Binder substitutions against the phosphatase YihX

The target is the bacterial alpha-D-glucose 1-phosphate phosphatase YihX.

Target sequence: MNDARTSPIRAAIFDIGGVLTVSPVHRIIDFCRRHGIPDEVRYAIFAPHDGPWGRFERSEIGPEAFAAEFDALVHPTGAAVTGREFLEWFGQGFEPRPEMIAVVRHLRGRLRLGCITNNVPADGRGRERPFDPYELFDVVVESSKVGLRKPDPRIYLLACEQLGIAPAEAVFLDDLGENLKAARALGMVTIKVDPSPSAIDELERILGWPLPRQHEDLS

Starting minibinder sequence: MKGSLLSEVGEDILEYGVNKLKKDPSSVGEVFDLAWLQIDPDKEPEIGKEFLKKFAKEMGKEAKKFIKEYIKLNKDPEKEIFLEVMEEFLKQ

Modelled complex:
């Protein structure tokens, strides 16, 4: 494998869910299990790129159509929860990760900052946040607004174009392997963000300077 | 406090995959393709080793059989690192 460190890093590109917030994927897993939705049905709704959730993330369908497809898959299982109830719960949002937000704030003005997020259009009450993570970035690419989602290479290339950089000049941070593989295939340096401080350590090594930390413990 | 190398997504895929293989053994390709895709062992082979270790703990005697079957079925060069991890695992 070629050493990506032969290219200067001029931009950092972040996911939102699972990077600046706790993982929506884990919260969806918990929601489905609490409501008795079998794992195979959950995978059918959320995992395929052309499944109901993927199409909703590209705005190919709206919230009513997503809810109807959710209901069609869930109703035969005997689970009582509806797609509308799922969307109402999902719209409540997810807890931020202050340690990652601090890193992004630290990098402002030192690197070009981008965000690529697979999201859905805002709908329903309670969707407003006291903190808007999009304010942290020079470029924000939302799947629901551009009609492309990760891991489609076109959404990465769009972000690079708007940032004015080549993929090899970017470090990309995400929590999902398929999104990282796609970025790496384009020549980006990648960091898997897991709920550990190792992602910050890795970013420090790539950039060559210290980053702020929030410590939970010391070994 | 130092937990598994697998993320919560990786643990979910492990649980899903184990259950699916017990119900439908013909799903071995799908299960390991999903693992390869989501846990990204190409970047960090130690994550792949941890997945296989936990897979073997859950599957017992059947584990090496499924791993061997996947290696035989798979001809995708993009998976070379994961396949090498699997081959090393089988030597134990």

All structures and binding effects described here are computed estimates that await experimental testing.

(1) The binder substitutions M1→V + I13→V leave predicted affinity essentially unchanged. Neither methionine nor valine at the N-terminus makes a lasting target contact, and position 13, in helix 1, only grazes target Y43 with either side chain. The starting design remains the baseline.

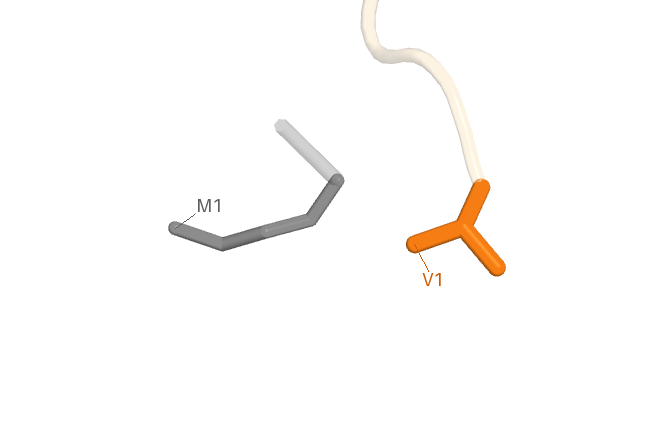
M1→V, with the old side chain in gray and the new in orange; target residues, blue in close-ups, are too distant to appear here. Throughout, dashed lines are the polar contacts of just the one model drawn; some don't hold up in repeat predictions, and the text doesn't count them.

(2) D12→L + Q38→D is predicted to destabilize the complex greatly. In helix 1, leucine packs against target H26 and I29 but gives up the aspartate's salt bridges to target R33 and R42 and its hydrogen bond to target Y43. In helix 2, position 38 trades hydrogen bonds with target G177 and E178 for a salt bridge to target K192. The binder shifts and its D40 loses its salt bridges; neither substitution can be blamed alone.

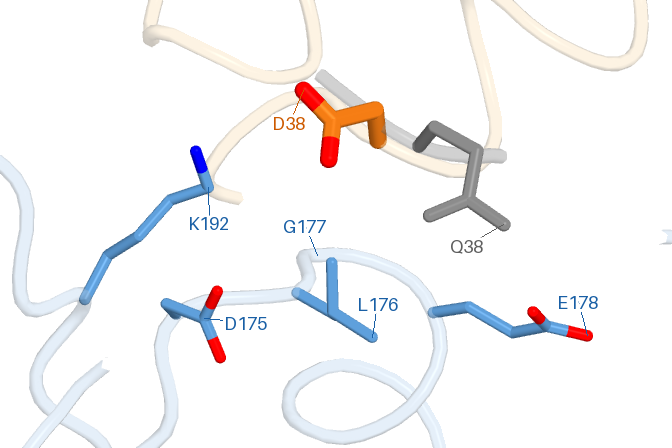
Q38→D with target D175, L176, G177, E178 and K192.

(3) K23→N is computed to be neutral. The helix 1 lysine only brushes target E40, so little appears to be lost when asparagine makes no stable contact. The baseline is kept.

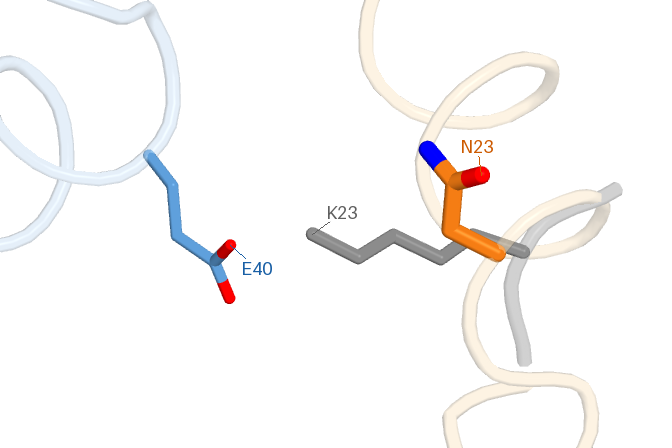
K23→N with target E40.

(4) With I13→F, predicted affinity decreases. The larger ring packs against target Y43, but binder L34 loses its own contact with that tyrosine, and binder Q38 stops packing against target E178. The added bulk seems to displace existing contacts.

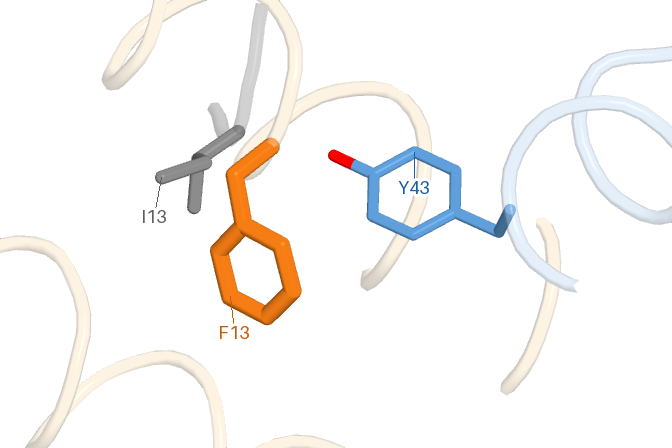
I13→F with target Y43.

(5) M1→R leaves the modelled interaction about as strong as before. Arginine, like methionine, finds no steady partner on the target, and the candidate is not carried forward.

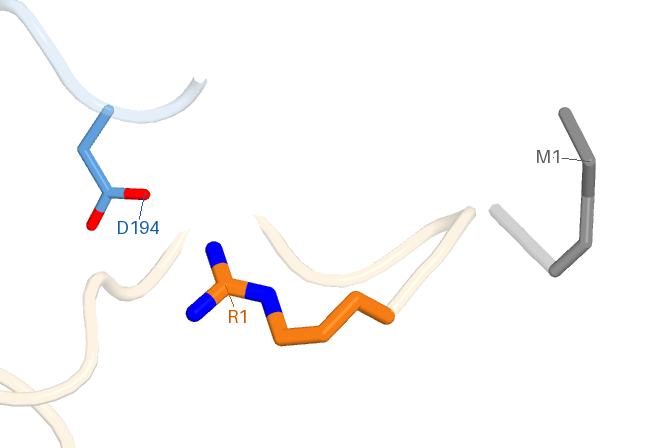
M1→R with target D194, the old binder superposed on the new pose.

(6) Y16→R makes the modelled interface deteriorate sharply. In the baseline, this helix 1 tyrosine lies against target D39, E40 and Y43; with arginine, the binder cannot be placed reliably. A positive charge might seem suited to the acidic neighbors, but the result suggests that the ring's packing matters more.

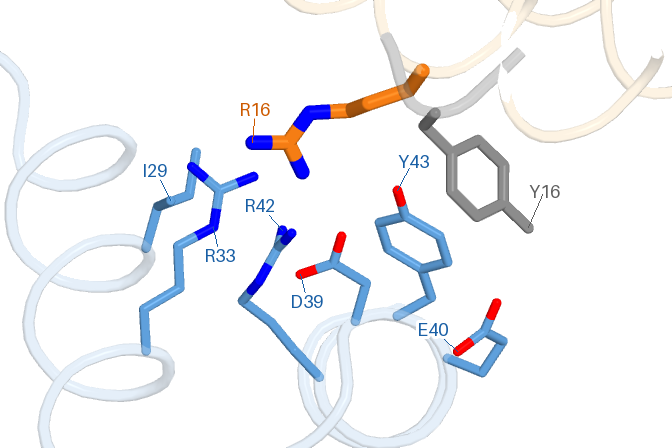
Y16→R with target I29, R33, D39, E40, R42 and Y43.

(7) E8→D + K20→Y is computed to be unfavorable. Aspartate still touches target H26 but loses the glutamate's hydrogen bond to it, plausibly because it is shorter. Further along helix 1, tyrosine gives up the lysine's marginal contact with target E40. The two effects cannot be separated.

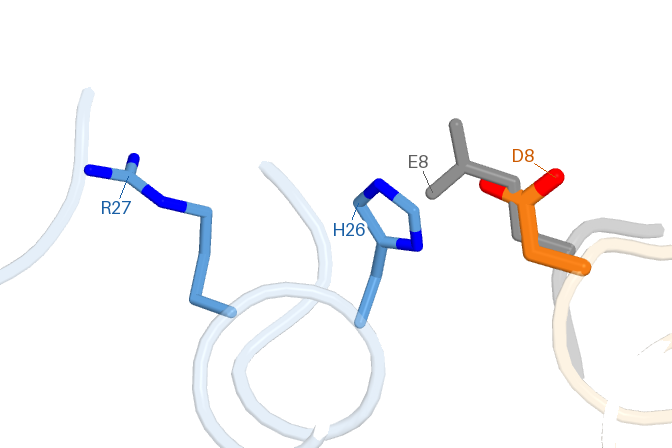
E8→D with target H26 and R27.

(8) Predicted affinity decreases steeply for V9→T + Q38→D, and no dependable binding pose emerges. Threonine introduces a hydroxyl where the helix 1 valine meets hydrophobic target V25 and L176. Aspartate puts a negative charge where glutamine hydrogen-bonds to acidic target E178. Either mismatch could contribute.

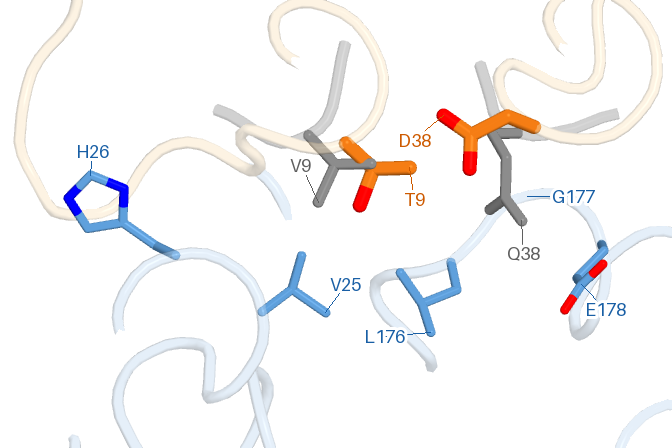
V9→T + Q38→D with target V25, H26, L176, G177 and E178.

(9) Under E8→D + Y16→Q, the modelled interaction gets much weaker, leaving the binder's placement uncertain. The candidate shortens the side chain that bonds to target H26 and removes the ring lying against target D39, E40 and Y43. Candidate 6 makes the missing ring a plausible cause, although it is not isolated here.

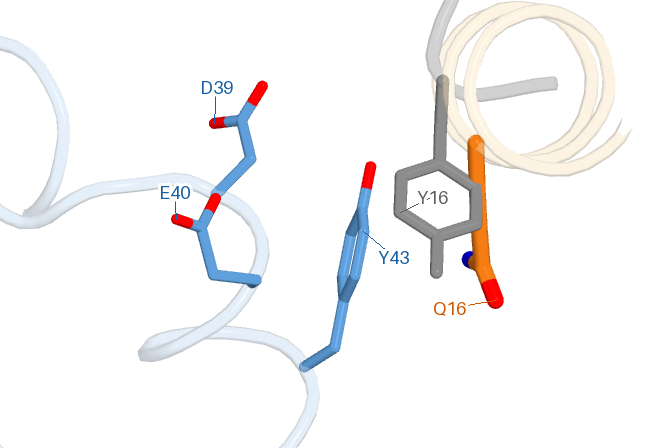
Y16→Q with target D39, E40 and Y43.

(10) E8→Y is predicted to stabilize the complex. Glutamate contacts only target H26, whereas tyrosine lies across target H26, I29 and D30, and hydrogen-bonds to D30 in place of H26. The broad ring and its polar tip apparently fit this target helix better, even though binder K43 now sits near the like-charged target R184. This candidate becomes the baseline.

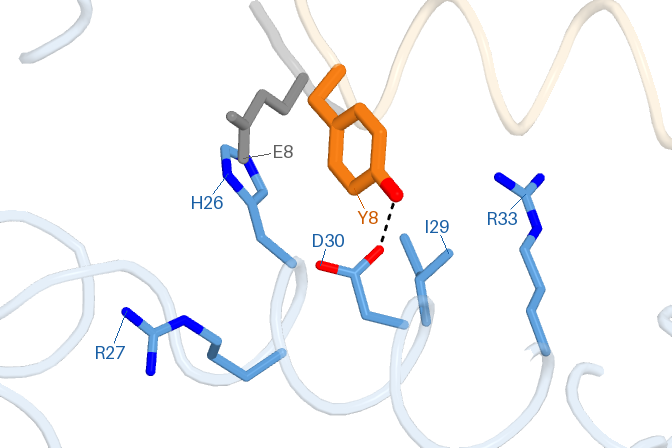
E8→Y with target H26, R27, I29, D30 and R33.

(11) E15→A + I39→R is computed to be highly unfavorable, with no well-defined pose. Alanine removes a helix 1 salt bridge to target R33, along with a possible repulsion from target D39. In the loop after helix 2, arginine brings a positive charge to a position that skims target K192. The lost bridge, a new repulsion or both may be responsible.

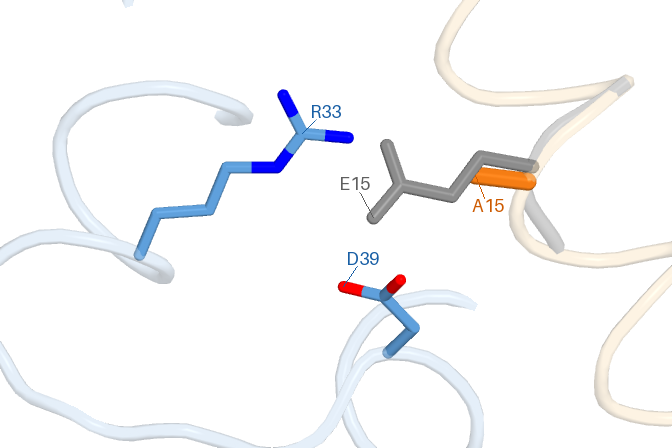
E15→A with target R33 and D39, superposed on the baseline pose.

(12) With E11→K + D42→N, predicted affinity increases. Position 11, in helix 1, has no persistent target contact before or after. Loop position 42 exchanges a salt bridge to target K181 for hydrogen bonds to target R184 and T190, including the T190 backbone; an amide can donate hydrogen bonds as well as accept them. Nearby, the binder I39 backbone gains a bond to target K181, while binder D40 loses its bridge to that lysine and rests against target K192. The contacts point toward N42, but K11 could contribute through longer-range electrostatics. Both substitutions enter the baseline.

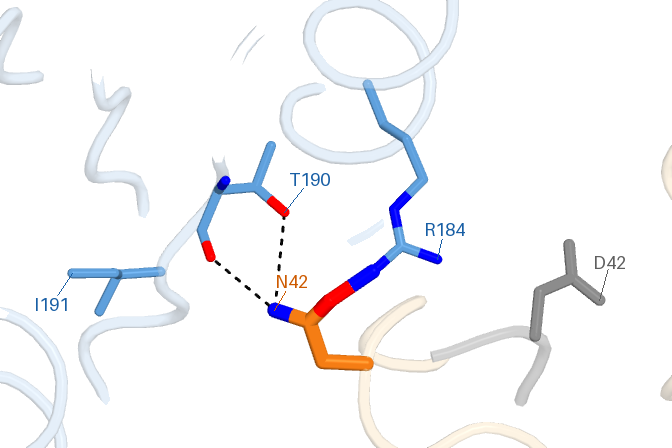
D42→N with target R184, T190 and I191, the old binder superposed on the new pose.

(13) The modelled interaction gets weaker with K43→M. The loop lysine only skirts target S198 and E202, while methionine packs against target R184. Binder K20 gains a salt bridge to target E40, and binder Q38 loses its bond to the target G177 backbone. These mixed changes do not clearly explain the decline.

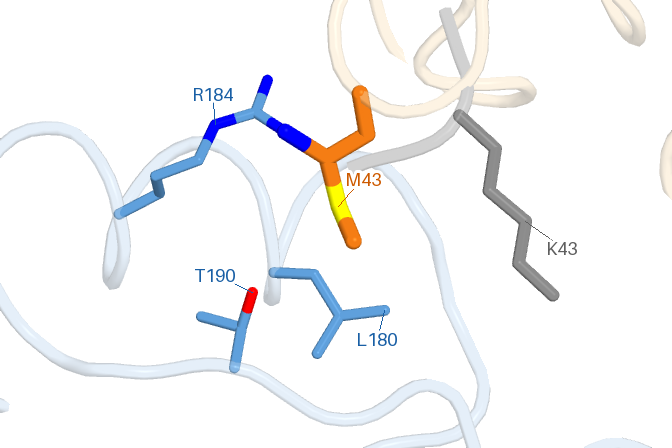
K43→M with target L180, R184 and T190, the old binder superposed on the new pose.

(14) Y16→M + L37→S is predicted to destabilize the complex severely, and the binder has no reliable placement. Flexible methionine replaces the ring against target D39, E40 and Y43, while small, polar serine replaces the helix 2 leucine against target E178. Lost packing at either site is a plausible cause.

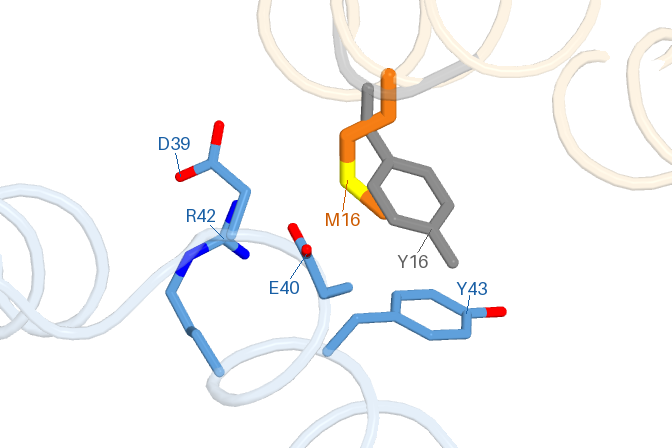
Y16→M with target D39, E40, R42 and Y43.

(15) For D12→E + N42→D, the modelled interface deteriorates markedly. Glutamate keeps the charge and the contact with target I29, yet loses the polar bonds to target R33, R42 and Y43. Position 42 reverts to its salt bridge with target K181. The pose moves, and binder Y8 loses its hydrogen bond to target D30. Side-chain length may matter at position 12, though the paired reversion prevents a firm conclusion.

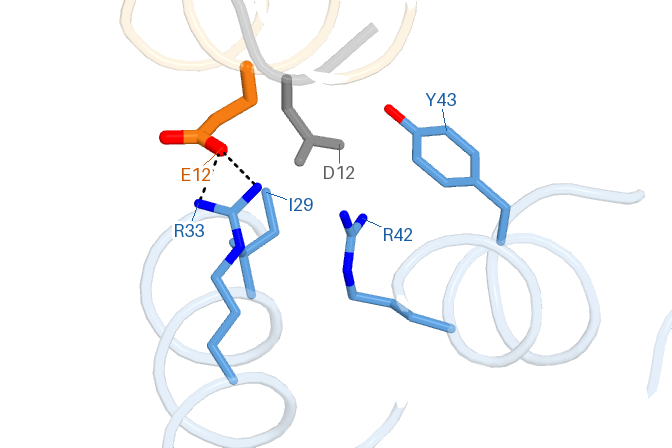
D12→E with target I29, R33, R42 and Y43.

(16) V9→W + L34→I is computed to be strongly unfavorable. Tryptophan packs against target V25 and I29 where the baseline valine makes only glancing contact, but isoleucine in helix 2 loses the leucine's contact with target Y43. Binder Y16 and L37 also lose packing, and new loop salt bridges fail to compensate. The bulky indole, the altered branching or both may disturb how the helices sit.

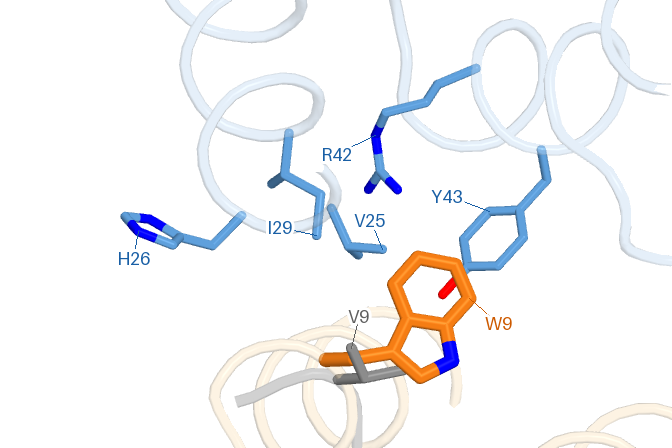
V9→W with target V25, H26, I29, R42 and Y43.

(17) L37→K + D40→G brings a large decrease in predicted affinity and leaves the pose unresolved. Lysine could in principle pair with target E178, but it replaces a leucine already packed there. Glycine removes the side chain resting against target K192 and may loosen the loop. Their separate shares are unknown.

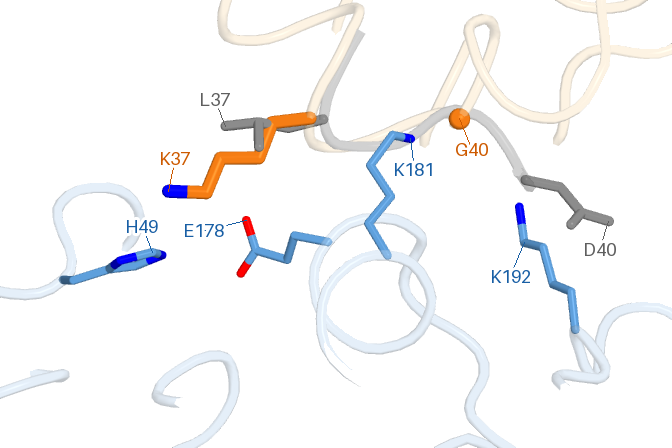
L37→K + D40→G with target H49, E178, K181 and K192, superposed on the baseline pose.

(18) With Y16→E + N42→F, the modelled interaction gets far weaker, and no trustworthy pose results. Glutamate replaces a ring with a negative charge beside target D39 and E40, while the phenylalanine side chain cannot hydrogen-bond to target R184 or T190. Either change could account for the loss.

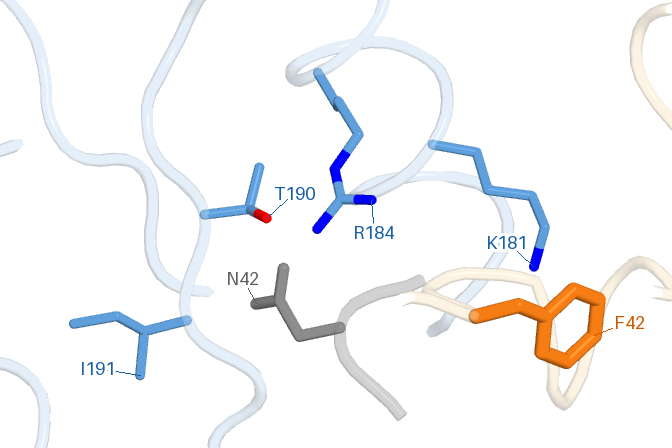
N42→F with target K181, R184, T190 and I191, superposed on the baseline pose.

The best design overall is candidate 12, which carries E8→Y + E11→K + D42→N. Its interface is modelled with confidence, and its predicted affinity is far above that of the starting design.

Final sequence: MKGSLLSYVGKDILEYGVNKLKKDPSSVGEVFDLAWLQIDPNKEPEIGKEFLKKFAKEMGKEAKKFIKEYIKLNKDPEKEIFLEVMEEFLKQ

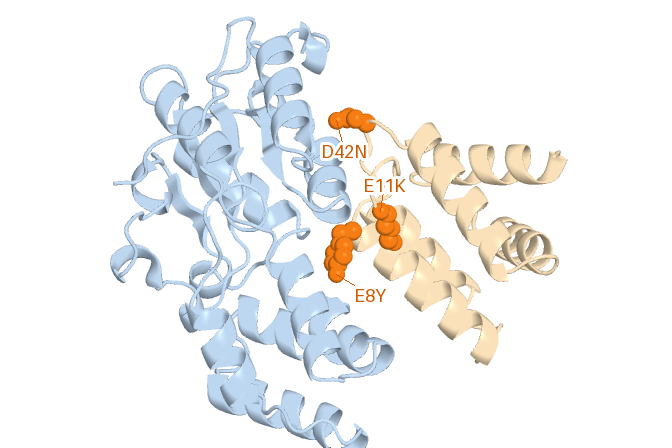
The final complex, with the target in pale blue, the binder in pale orange and the side chains from E8→Y + E11→K + D42→N as orange spheres.

Along binder helix 1, the predictions favor aromatic and acidic side chains. Tyrosine at position 8 covers target H26 and I29 and bonds to target D30, and tyrosine at 16 lies against target D39, E40 and Y43; single substitutions support both. A short aspartate at 12 bridges target R33 and R42, and glutamate at 15 also pairs with target R33, although evidence for these comes from paired changes.

In helix 2 and the following loop, the favored binder has leucines at 34 and 37 against target Y43 and E178, and backbone bonds from positions 36 and 39 to target K181. Neutral amides appear preferable to aspartate at 38, facing target G177 and E178, and at 42, facing target R184 and T190, again on paired evidence.

The predictions argue against replacing binder Y16, or placing phenylalanine at 13 or methionine at 43. More tentatively, they discourage altering binder D12 or making position 9 polar or bulky. The substitutions tried at positions 1 and 23 make little computed difference.